Design review of a minibinder against SCO3923

The target is the uncharacterized protein SCO3923 from Streptomyces coelicolor.

Target sequence: MKAFRLDELEAERAANDGAYLQFLRERNMSVGLYALDAGTTDSQKPHAQDEVYFVVSGRAAITVGMETTQVARGSVVYVPAGVAHKFHHISEDLRVLVVFSPPES

Starting binder sequence: GNFNFPFSPKAQKIYDYLLEQLEEGKSFNEVAWIFLDYLVELEEEGADDEEYEEDFEKLKEAFKEIKKELQ

Every structure and binding effect described here is computed rather than measured.

Candidate 1. With N29→M + L36→Y + V40→S, the binder is predicted to bind less tightly than the starting design, which is the template until a candidate beats it. All three positions lie in helix 2. Binder N29 hydrogen-bonds to the backbone of target G82 and A84, L36 rests on target T63 and A84 through K86, and V40 meets target T41 and K86. The edited binder cannot be placed reliably, and no single edit can be blamed.

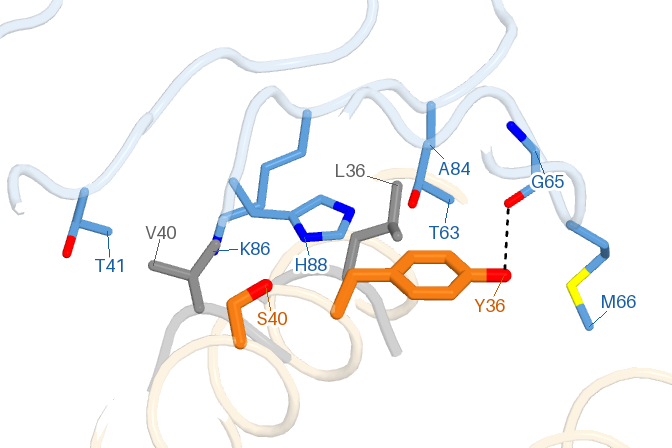
L36→Y and V40→S near target T41, T63, A84 and K86, with old side chains gray, new ones orange and target residues blue. Throughout, dashed lines are the polar contacts of just the one model drawn; the discussion ignores those that don't recur across predictions.

Candidate 2. For F35→M + E54→K + K60→L, predicted affinity is maintained, and the template stays. In the template, F35 in helix 2 touches target M66, while in helix 3 K60 hydrogen-bonds to target T68 and E54 has no lasting contact. The new pose is too uncertain to show whether anything replaces that bond.

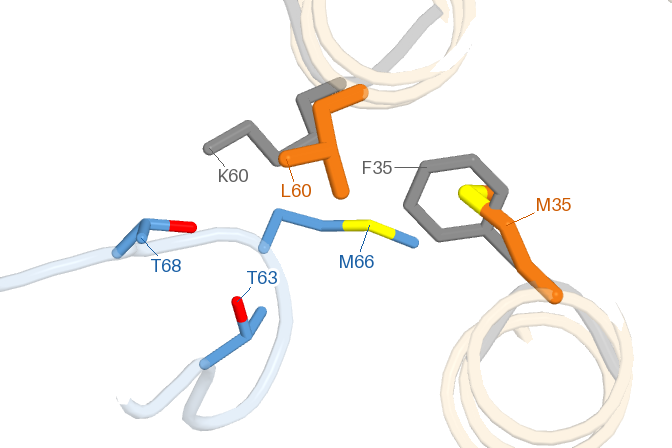
K60→L and F35→M beside target T63, M66 and T68.

Candidate 3. For K60→L alone, modelled binding is probably lower, and the edit is not kept. Leucine cannot make lysine's hydrogen bond to target T68, which may be a cost in this template, though there is no dependable pose to confirm it.

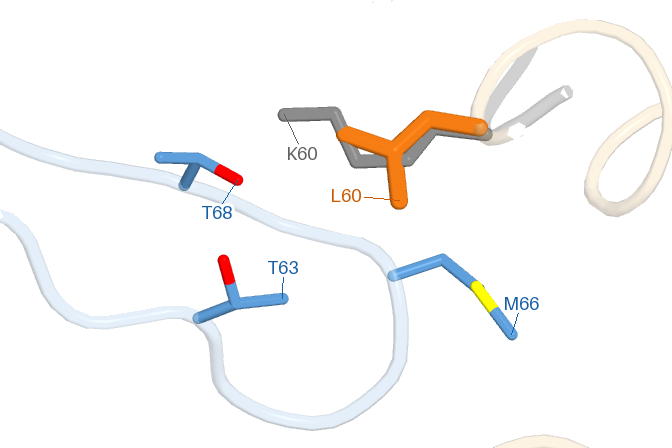
K60→L with target T63, M66 and T68.

Candidate 4. In the prediction, L39→T appears to compromise binding and is dropped. Binder L39, in helix 2, lies against target H88. A shorter, more polar threonine plausibly covers that ring less well, but its placement is unresolved.

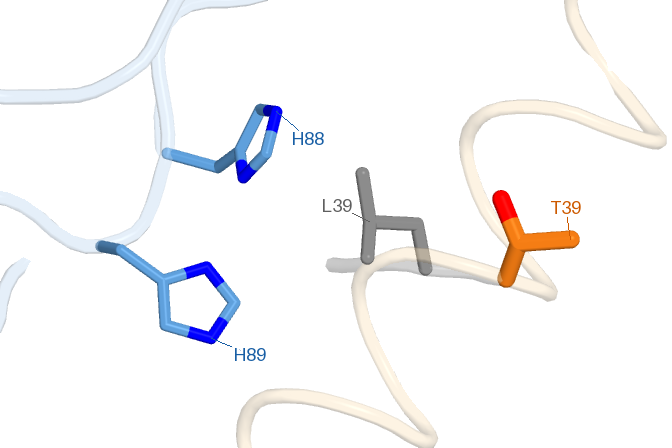
L39→T near target H88 and H89.

Candidate 5. K67→Y is expected to make the binder bind slightly worse, so the template stands. This helix 3 lysine has no consistent partner on the target and the variant has no reliable pose, so contacts do not explain the result.

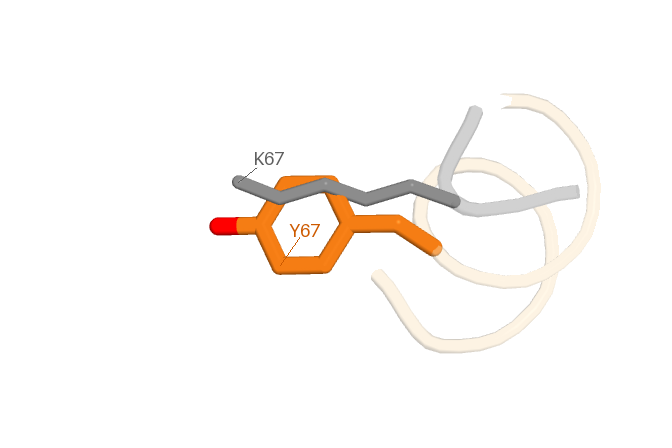
K67→Y, with no target residue close enough to be drawn.

Candidate 6. The call for F35→M + V40→A + K60→L is that predicted binding is flat, leaving the template unchanged. Binder M35 and L60 both touch target M66, and the bond to target T68 is gone. The smaller A40 keeps target K86 but loses T41. Other contacts come and go, and the gains and losses may cancel.

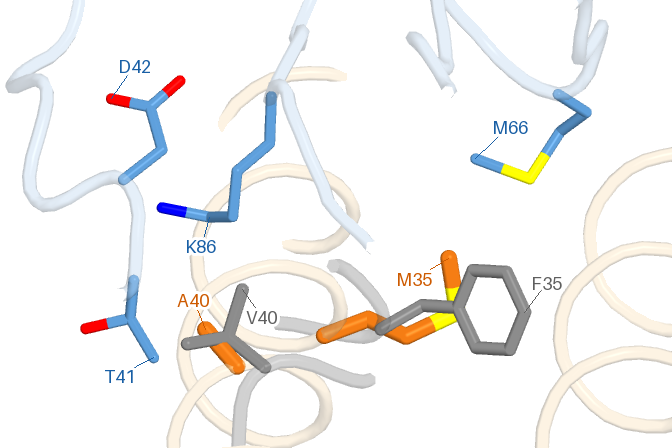
V40→A and F35→M with target T41, D42, M66 and K86.

Candidate 7. With F35→L, the binder is predicted to bind slightly more tightly, and this becomes the template. Leucine keeps the contact with target M66, so an aromatic ring seems unnecessary here. Binder Y52 and F56 gain contacts with target H89 and H88 respectively, while binder L39 leaves H88. The benefit may come from this small resettling.

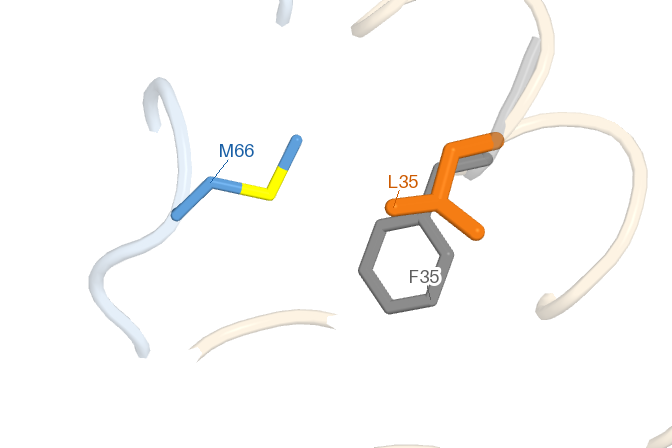
F35→L beside target M66.

Candidate 8. After N29→L + E43→S + E44→Y, computed affinity is maintained, and the edits are not carried forward. The pose shifts. Binder L29 trades the backbone hydrogen bonds for packing against target A48 and G82. Further along helix 2, S43 only grazes target H89, but Y44 takes over E43's bond to the H89 backbone, possibly compensating.

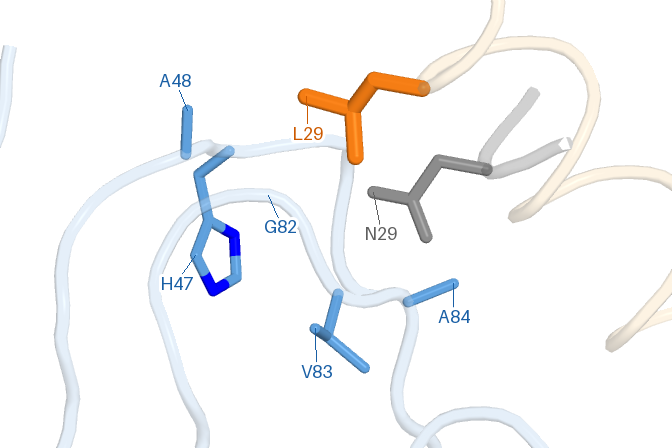
N29→L among target H47, A48, G82, V83 and A84.

Candidate 9. For W33→M + E53→Q + F56→T, predicted binding is lower, and the template holds. Binder W33, in helix 2, spans target K45, P46 and A84 through K86. In helix 3, E53 hydrogen-bonds to target H89 and F56 leans on target H88. Losing the broad indole ring is a plausible cause, but the edits are not separated and the new pose is uncertain.

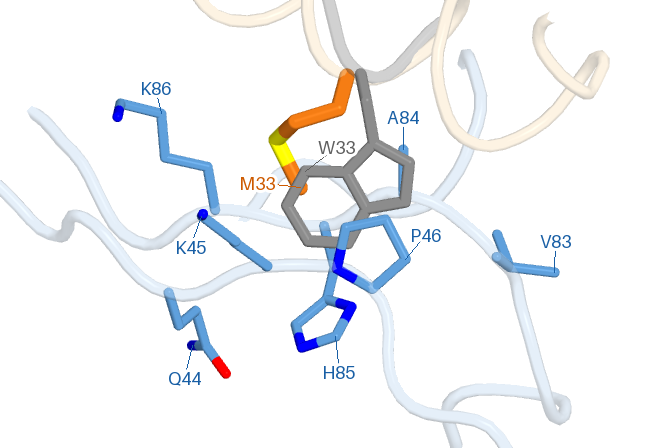
W33→M near target K45, P46, A84, H85 and K86.

Candidate 10. As modelled, N29→H + W33→A + K60→V appears to compromise binding and is discarded. Alanine cannot cover the tryptophan's patch, valine's side chain cannot bond to target T68, and histidine may not reproduce asparagine's bonds to target G82 and A84. Any of these could matter, and no trustworthy pose emerges.

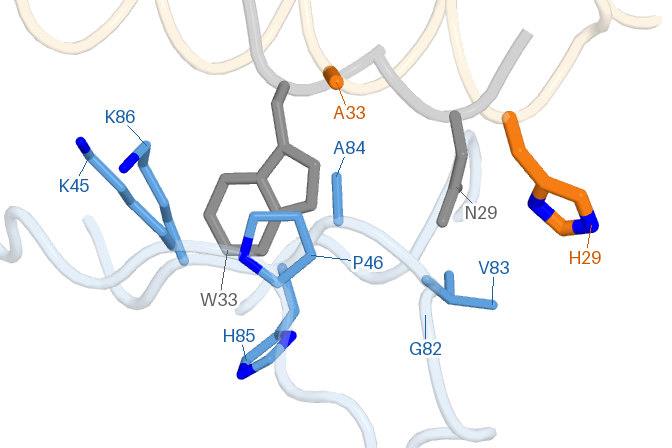
W33→A and N29→H with target K45, P46 and G82 through K86.

Candidate 11. A32→L + V40→A + K60→L is predicted to make the binder bind no differently, so the template remains. In helix 2, the larger L32 reaches target G65 and M66, but binder L35 loses M66 and L60 only skims the surface. Binder positions 40 and 44 also lose target T41. Packing seems to be redistributed without net benefit.

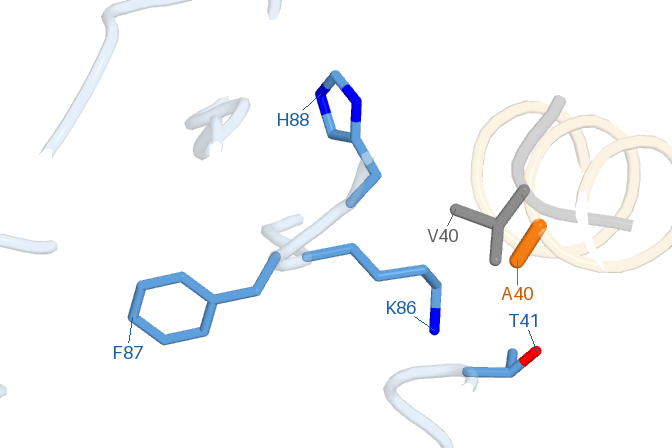
V40→A near target T41, K86, F87 and H88.

Candidate 12. The call for K60→L alone is that predicted binding is slightly up, and the edit joins the template. Leucine gives up the bond to target T68 while staying against the nonpolar side chain of target M66. Binder L39 regains target H88, as binder F56 loses H88 and L35 loses M66. This edit was probably unfavorable in candidate 3, which differs only in having F35, so its value appears to depend on position 35.

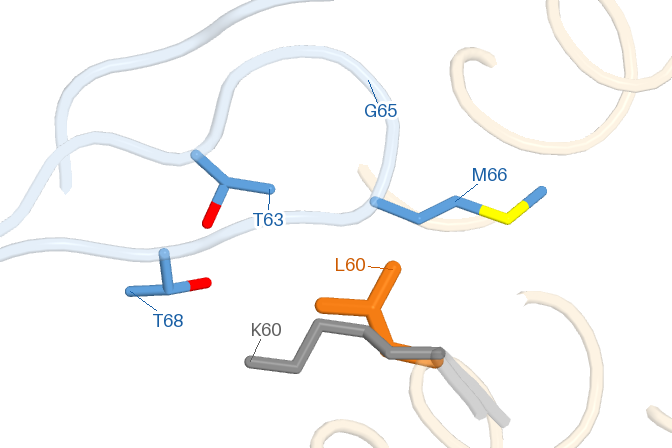
K60→L beside target T63, G65, M66 and T68.

Candidate 13. With V40→G + Y52→V + E53→M, the binder is expected to bind more tightly, and all three edits enter the template. Binder G40 and V52 make only glancing contact, but M53 lies against target H88 and H89, where the template's glutamate has no stable partner. The backbone of binder D49 gains a hydrogen bond to target H89, while the salt bridge from binder D37 to target K86 disappears. Flexible, nonpolar cover for the histidines may outweigh the losses, though no edit is isolated.

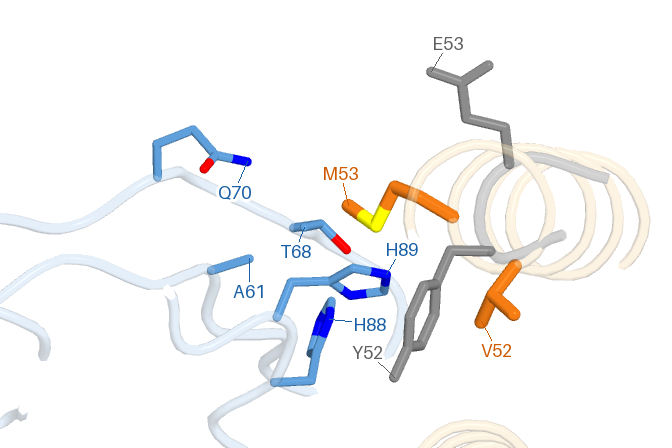
E53→M and Y52→V near target A61, T68, Q70, H88 and H89, with the old binder laid onto the new pose.

Candidate 14. After L39→M + E51→Q + F63→M, predicted affinity is probably worsened, and the template is retained. Binder M39 still meets target H88, M63 in helix 3 still meets target M66, and position 51 stays unengaged. Binder K64 even gains a salt bridge to target E67, so the contacts leave this outcome unexplained.

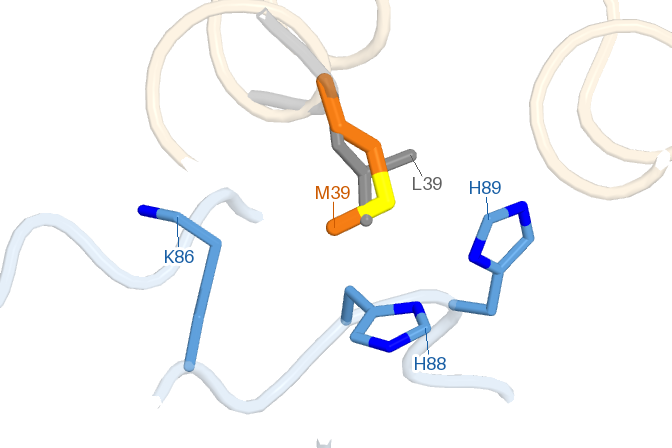
L39→M with target K86, H88 and H89.

Candidate 15. For K64→W, computed binding is lower, and the lysine stays. Either residue touches target M66 from helix 3. Elsewhere, however, binder W33 loses target V83 and H85, and binder D49 loses its backbone bond to target H89. The bulky ring may nudge the binder enough to loosen distant contacts.

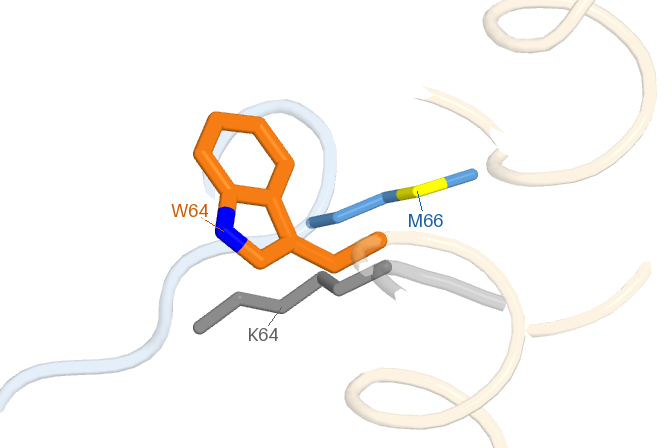
K64→W beside target M66.

Candidate 16. In the prediction, D49→P + F56→H + F63→M appears to boost binding greatly, and these helix 3 edits pass into the template. Where F56 rests on target T63 and H88, H56 hydrogen-bonds to T63, giving its hydroxyl a polar partner. Binder P49 keeps the backbone bond to target H89 and may stiffen the local backbone, while V52 now settles against H89. Binder M63 keeps target M66. The new bond is an attractive explanation, but the credit belongs to the set.

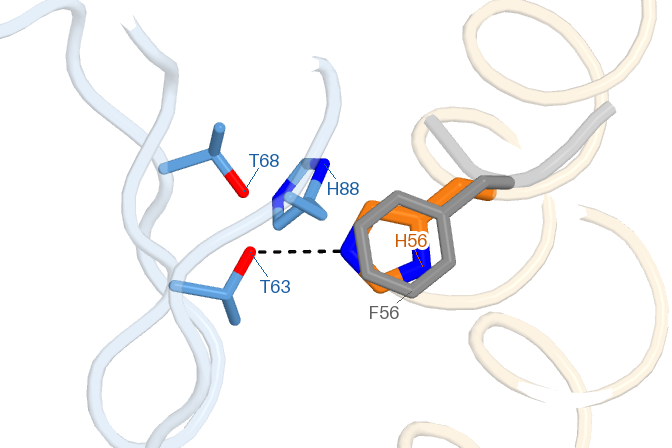
F56→H near target T63, T68 and H88.

Candidate 17. F28→M is predicted to make the binder bind no differently and is not adopted. This helix 2 position loses most of its contact with target M66, and binder N29 leaves target V83. Gains elsewhere, including a hydrogen bond from binder W33 to the backbone of target G82, may offset that.

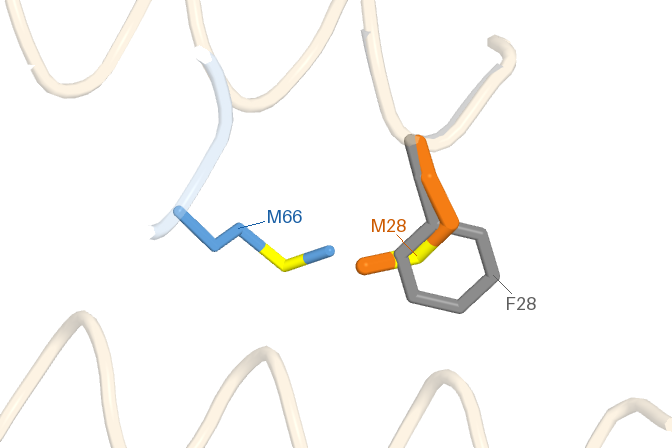
F28→M next to target M66.

Candidate 18. The call for E44→K is that modelled binding is flat, so the template keeps its glutamate. Both side chains lie against target T41, and binder K67 picks up target M66. Tolerance of the reversal suggests that charge matters little at position 44.

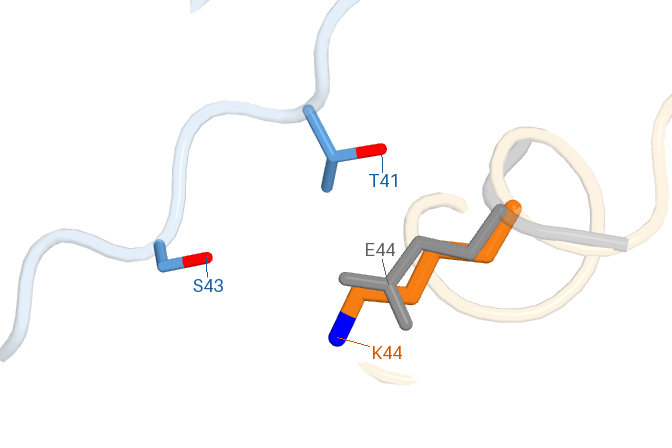
E44→K with target T41 and S43.

Candidate 19. With A32→L + E44→A + E51→Q, the binder is predicted to bind about as tightly, and the template is unchanged. Binder L32 reaches target G65 and M66, A44 nearly lets go of target T41, and Q51 finds no regular partner. As in candidate 11, a set that adds packing at position 32 brings no net gain.

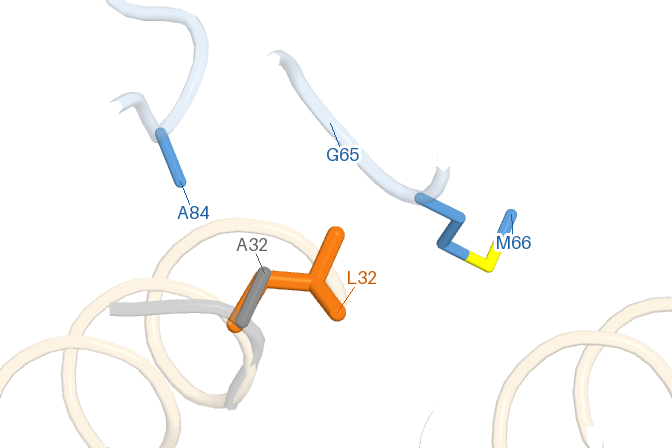
A32→L near target G65, M66 and A84.

The best design overall is candidate 16, which carries F35→L + V40→G + D49→P + Y52→V + E53→M + F56→H + K60→L + F63→M. It is predicted to bind far better than the starting design, and its interface is modelled with confidence.

Final binder sequence: GNFNFPFSPKAQKIYDYLLEQLEEGKSFNEVAWILLDYLGELEEEGADPEEVMEDHEKLLEAMKEIKKELQ

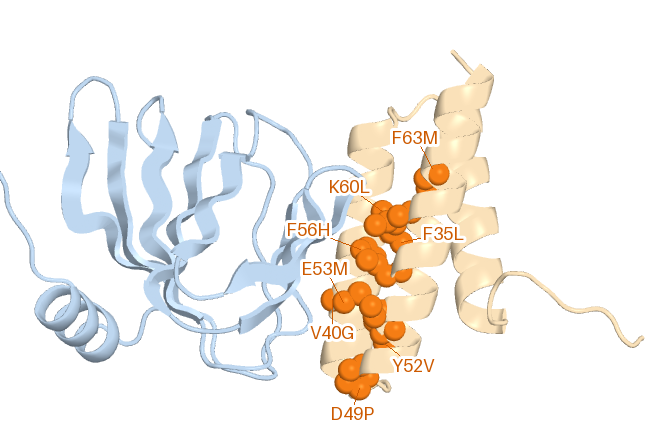
The whole final complex, with the target pale blue, the binder pale orange and the side chains that differ from the start as orange spheres.

The predictions favor a binder that covers three patches. At the first, around target G82 through K86, binder W33 supplies a broad aromatic face that also reaches target K45 and P46, L36 supplies aliphatic packing, and N29 bonds to the target backbone. Leucine at position 29 is tolerated in one combination with a shifted pose.

At the second patch, target H88 and H89, the favored arrangement is nonpolar cover from binder L39, V52 and M53, with hydrogen bonds from E43 and the backbone of P49. Nearby, binder H56 offers a polar ring to target T63. At the third, target M66 is surrounded by the hydrophobic binder residues F28, L60 and M63, while binder K64 both touches it and bonds to its backbone. The preference for L60 is seen alongside L35, and the choices at 40, 49, 52, 53, 56 and 63 are supported only as groups.

The predictions argue against threonine at binder position 39, tryptophan at 64 and, mildly, tyrosine at 67. They also disfavor the combinations that replace W33 or put tyrosine at 36. Charge at 44, extra bulk at 32 and the salt bridge to target K86 appear to matter less than keeping all three patches in contact together.